Researcher: The target is cobalt-precorrin 5A hydrolase from Phyllobacteriaceae, with this sequence: MIVAGIGCRRGVSSEQVLAAVESALEPYGLSPELLSGLATAKQKAGEKAIIEAGHALRLPVFLVDGPALQMVSLRSMTKSAASMAATGSPSVSETAALAATGQRSRLLGPRTIHGPVTCAIAVDGDTP

The starting nanobody, numbered sequentially along its chain, is: ELQLVESGGGLVQAGGSLTVSCAASGFTIRSYDMGWSRQAPGKERELVAAINPDGVINYADTVKGRFTISRDNAKNTLYLQMNSLKPEDTAMYYCAAEGRERTGLIITFSIYWGQGTQVTVSG

Modeller: All the structures and binding effects here come from computation, not from measurement.

Researcher: How does the first candidate fare, with R100T in the binder's CDR3?

Modeller: It ranks lower than the starting design, which stays as the template, the best design so far. A long, positive side chain gives way to a short, neutral one. Neither version has a reliable placement on the target, so no particular contact explains the drop.

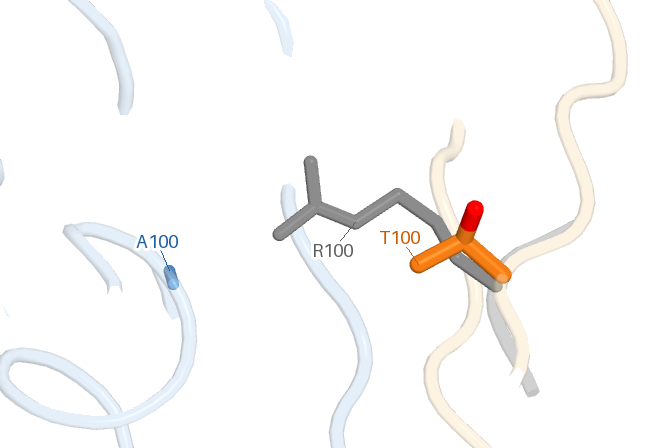
R100T near target A100, with the old side chain in gray, the new one in orange and the target in blue. These views use one predicted model apiece and draw its polar contacts as dashes; the text follows the consensus of the predictions, so the two can differ.

Researcher: What about I107F, further along CDR3?

Modeller: That substitution is predicted to be deleterious. The position stays hydrophobic but trades a branched chain for a larger, flat ring. Shape may matter here, although the binding geometry is too uncertain to say how.

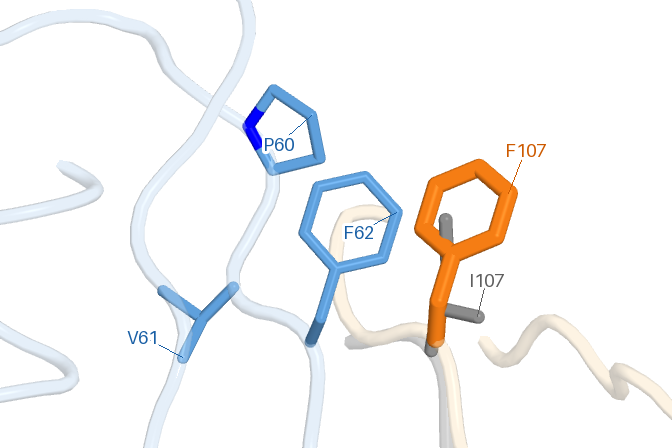
I107F with target P60, V61 and F62.

Researcher: And N52H in CDR2?

Modeller: It is predicted to be neutral, so the template keeps N52. Histidine is larger than asparagine, though both are polar and can form hydrogen bonds. Neither gives the binder a well-defined position.

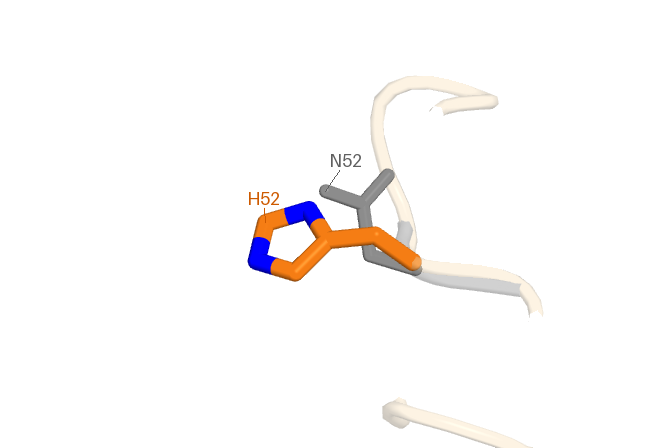
N52H, with the old binder laid onto the new pose and no target residue close enough to draw.

Researcher: Suppose P53T in CDR2 comes together with F109R in CDR3.

Modeller: The pair comes out behind in the prediction. One substitution removes proline's restraint on the backbone, and the other replaces a hydrophobic ring with a charge. Either could be responsible, and there are no dependable contacts to distinguish them.

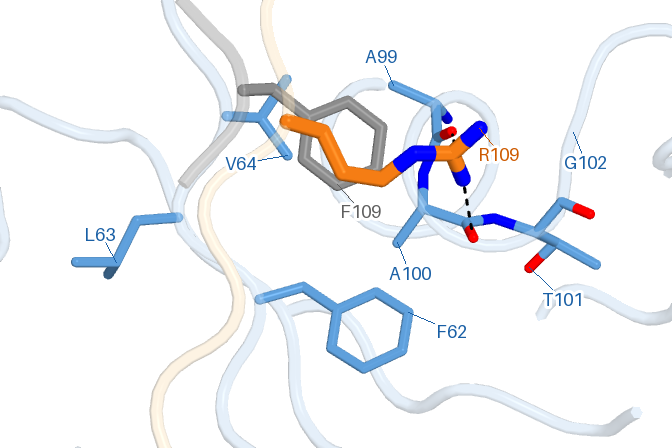
F109R among target residues including F62, V64, A99 and A100.

Researcher: What do D54W and N58F do together, in the CDR2 region?

Modeller: This candidate ranks about level with the template and is not kept. Two small, hydrophilic side chains become aromatic, yet the added hydrophobic surface leaves the binder's placement unresolved. Their separate effects are unknown.

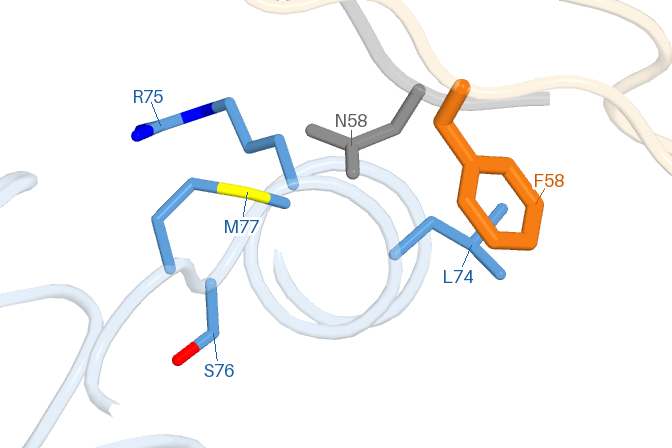
N58F beside target L74, R75, S76 and M77.

Researcher: Back in CDR3, how does L105G compare?

Modeller: It is computed to be unfavorable. Glycine removes a hydrophobic side chain and makes the backbone more flexible. Either might carry a cost, but that is inference without a trustworthy model of the complex.

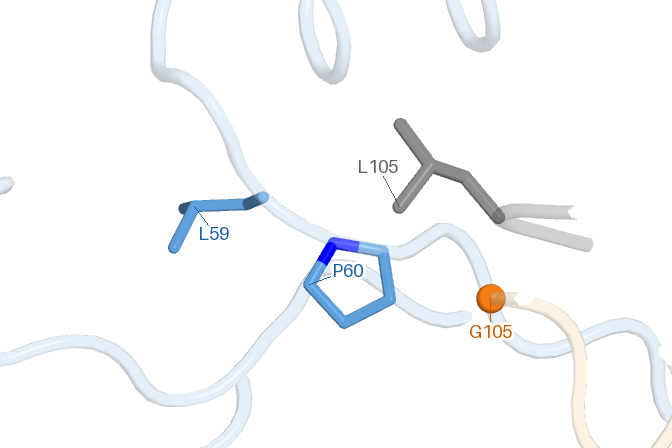
L105G near target L59 and P60.

Researcher: And I111M, toward the end of that loop?

Modeller: The ranking hardly moves, and I111 stays. Methionine is a more flexible hydrophobic residue of similar size, so the change is chemically mild. Its partners on the target remain uncertain.

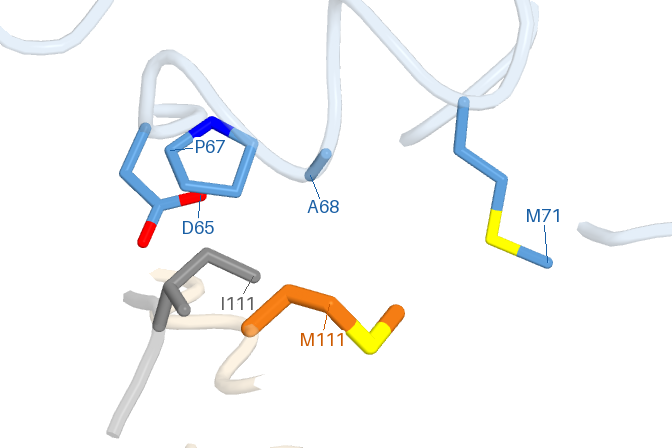
I111M with target D65, P67, A68 and M71.

Researcher: What happens with E98I, at the base of CDR3?

Modeller: The prediction is neutral. Exchanging a negative charge for a branched hydrocarbon brings no clear advantage, and neither version settles into a convincing binding mode. The template keeps E98.

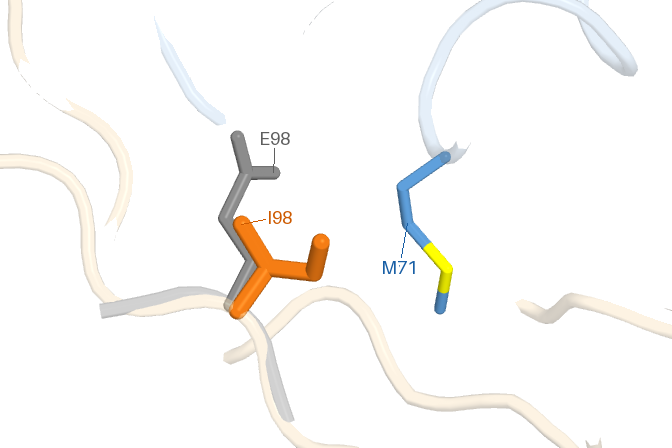
E98I near target M71, with the old binder superposed on the new pose.

Researcher: How about R102I, also in CDR3?

Modeller: That candidate ranks lower. The loop may prefer a charged or water-friendly residue here, but with the complex poorly defined, the loss cannot be traced to a target partner.

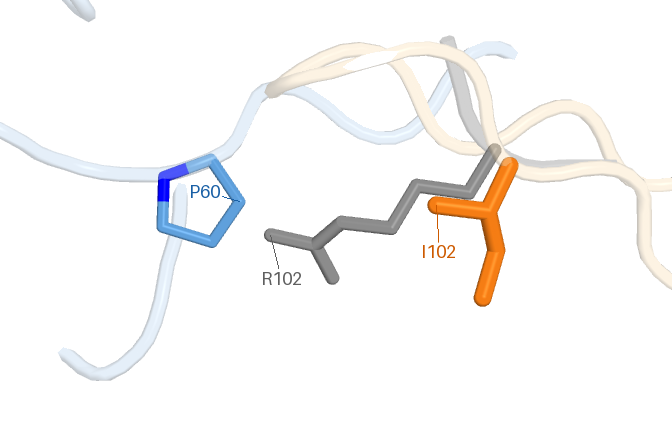
R102I beside target P60.

Researcher: In CDR1, what does D33W do?

Modeller: It comes out about even in the prediction, despite replacing a small acid with the largest aromatic side chain. The binder's orientation is still in doubt, and the starting design remains the template.

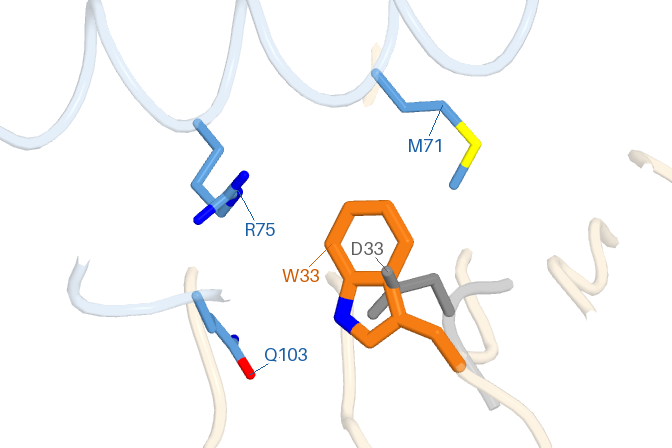
D33W with target M71, R75 and Q103.

Researcher: What about F109L in CDR3?

Modeller: It ranks far higher and becomes the template. Where the F109 design has no reliable placement, binder L109 nestles against target F62, V64 and A99, and its backbone hydrogen-bonds to the backbones of target L63 and D65. This resembles strand pairing along the edge of a sheet. Leucine plausibly fits the hydrophobic patch while letting the backbones meet, whereas phenylalanine may be too bulky. A charged arginine would suit that patch poorly, consistent with the earlier F109R candidate, though that one also carries P53T.

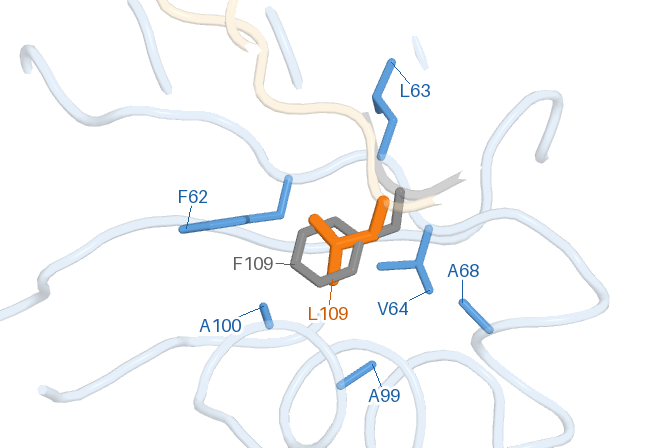
F109L among target F62, L63, V64, A68, A99 and A100.

Researcher: On that template, how do D33N in CDR1 and N52F in CDR2 fare together?

Modeller: They are predicted to be beneficial, and both carry forward. Binder N52 has no consistent partner, while F52 lies against target M71 and R75. An aromatic ring suits both methionine and the long side chain of arginine. Binder position 33 loses its charge and shifts from grazing target Q103 to grazing M71. The new ring contacts are a reasonable explanation, but neither substitution is tested alone.

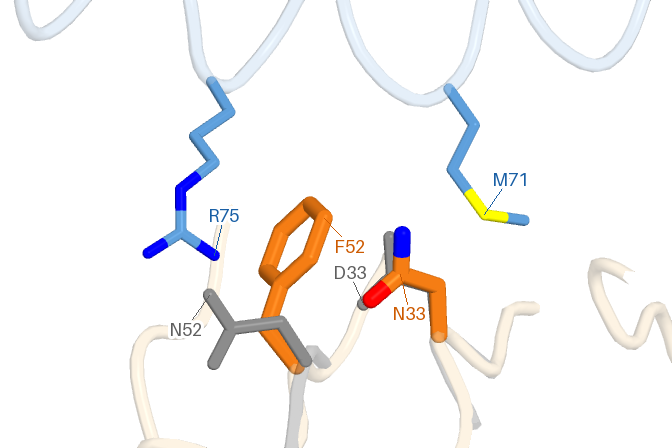
N52F and D33N with target M71 and R75, the old binder overlaid on the new pose.

Researcher: What is the effect of I106T in CDR3?

Modeller: It is computed to be neutral, so I106 stays. Isoleucine touches target I51 and L63, while the smaller, more polar threonine keeps only L63. Neighboring binder L105 also loses its contact with target P60. The similar rank suggests that this end of the interface tolerates some loss of packing.

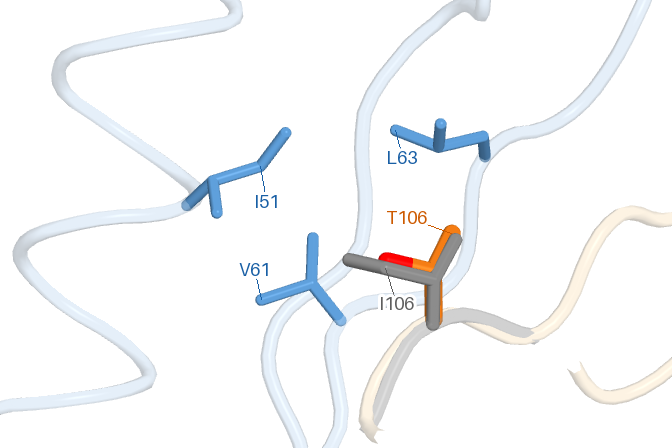
I106T with target I51, V61 and L63.

Researcher: And I111F in the same loop?

Modeller: This one comes out behind in the prediction. Like isoleucine, phenylalanine rests on target P67, A68 and M71. It even adds a backbone hydrogen bond to target D65, and binder A50 gains contact with target M71, so the contacts do not explain the result. Since methionine is neutral on the earlier template, the rigid ring may simply be harder to accommodate than an aliphatic chain.

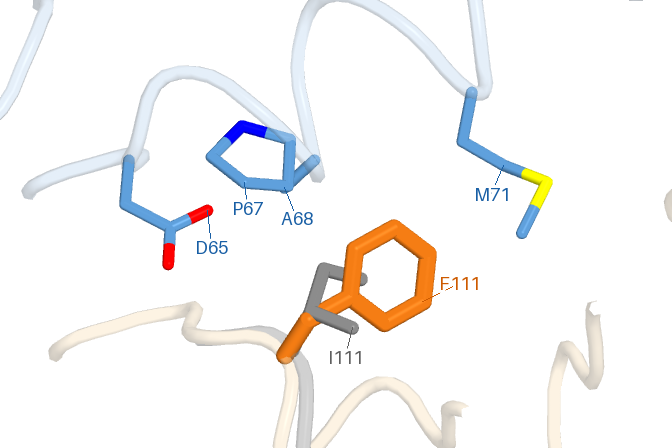
I111F beside target D65, P67, A68 and M71.

Researcher: How does S31D in CDR1 rank?

Modeller: About the same as the template, which is unchanged. Binder S31 only brushes target Q103, and aspartate makes no lasting contact. The added negative charge appears to sit outside the main interface.

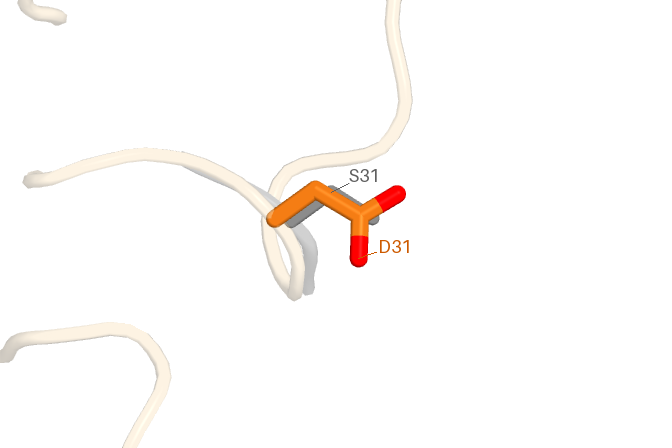
S31D, with no target residue near enough to show.

Researcher: What about N58G, at the end of CDR2?

Modeller: It is computed to be strongly favorable and joins the template. Binder N58 sits against target L74, which glycine only skims. Elsewhere, binder N33 gains a hydrogen bond to target Q103 and binder V56 meets target R75, while binder D54 loses its packing against target R104. Removing the side chain, or allowing backbone angles that glycine adopts easily, may let CDR2 settle better against the target helix. The neutral candidate containing N58F offers neither freedom, although its different template and accompanying D54W limit the comparison.

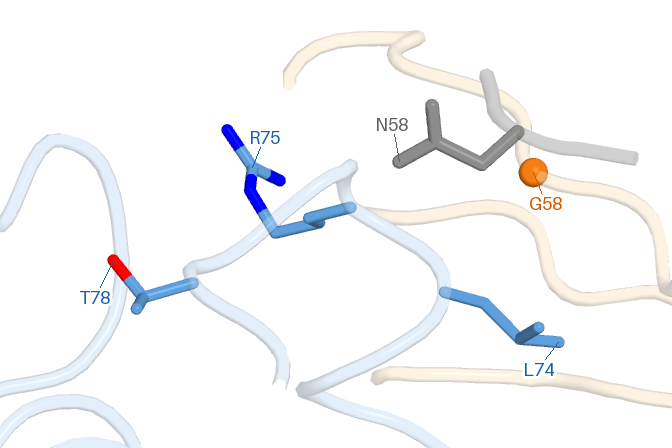
N58G with target L74, R75 and T78.

Researcher: With G58 in place, what does S31D do?

Modeller: It is again predicted to be neutral, and S31 stays. Neither serine nor aspartate engages the target consistently. The hydrogen bond from binder N33 to target Q103 disappears without a clear penalty, which suggests that this bond is not the main reason G58 helps.

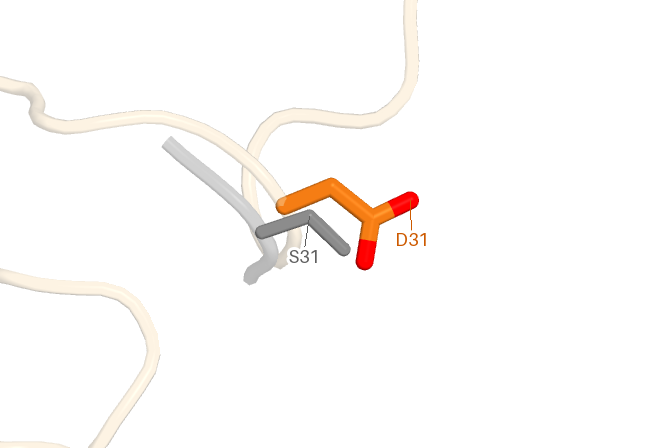
S31D, with no target residue within drawing distance.

Researcher: And G99V, near the start of CDR3?

Modeller: It comes out ahead in the prediction and is kept. Neither glycine nor valine has a persistent target contact, so direct interactions do not account for the gain. Valine restricts the backbone much more than glycine and might help hold CDR3 in its binding shape, but that remains an inference.

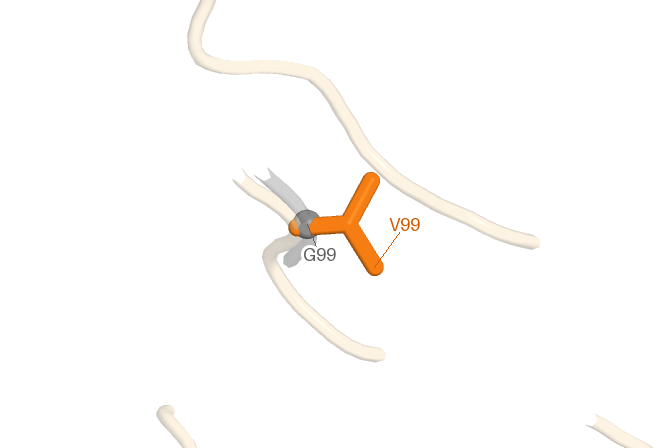
G99V, with no target residue close enough to appear.

Researcher: Which design ranks highest overall?

Modeller: The one carrying D33N, N52F, N58G, G99V and F109L. It ranks far above the start, and its interface is predicted with confidence. Its sequence is: ELQLVESGGGLVQAGGSLTVSCAASGFTIRSYNMGWSRQAPGKERELVAAIFPDGVIGYADTVKGRFTISRDNAKNTLYLQMNSLKPEDTAMYYCAAEVRERTGLIITLSIYWGQGTQVTVSG

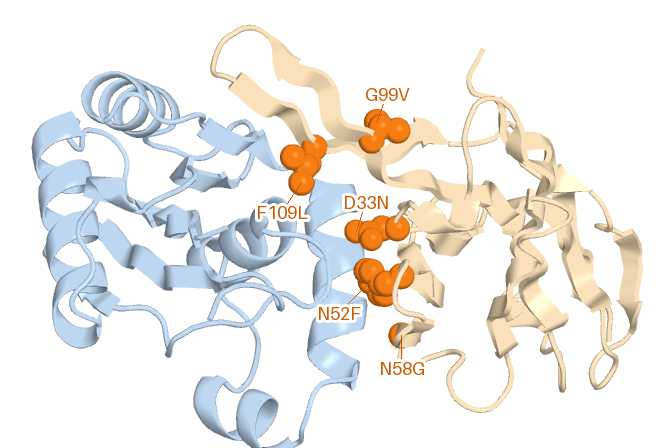
The whole final complex, with the target in pale blue, the binder in pale orange and the side chains that differ from the start as orange spheres.

Researcher: What does this target want from a binder?

Modeller: The predictions favor a CDR3 that pairs with a target strand and covers the hydrophobic surface beside it. The backbones of binder L105, I107 and L109 hydrogen-bond to those of target V61, L63 and D65. The clearest side-chain preference is for leucine at binder position 109, against target F62, V64 and A99. Binder L105 covers target P60, I107 meets target F62, and I111 rests on target P67, A68 and M71, so medium-sized aliphatic residues suit this stretch. Binder position 106 is more tolerant, accepting threonine as well as isoleucine. Binder R100 hydrogen-bonds to the backbone of target A99 and A100, which threonine may be too short to reach.

The other main surface is the target helix bearing Q70, M71, L74 and R75. Binder framework residue L47 and CDR2 residues A50, F52 and V56 cover it with nonpolar side chains, while binder D54 forms a salt bridge with target R75. The predictions favor glycine at binder position 58, and phenylalanine at 52 in combination with asparagine at 33. They also favor valine at binder position 99, apparently in a supporting role.

On the templates tested, they disfavor phenylalanine at binder positions 107, 109 and 111, glycine at 105, threonine at 100 and isoleucine at 102. Extra bulk or extra contacts alone do not ensure a higher rank. What the predictions favor is hydrophobic side chains sized to fit beside the paired strands, with CDR2 seated against the helix.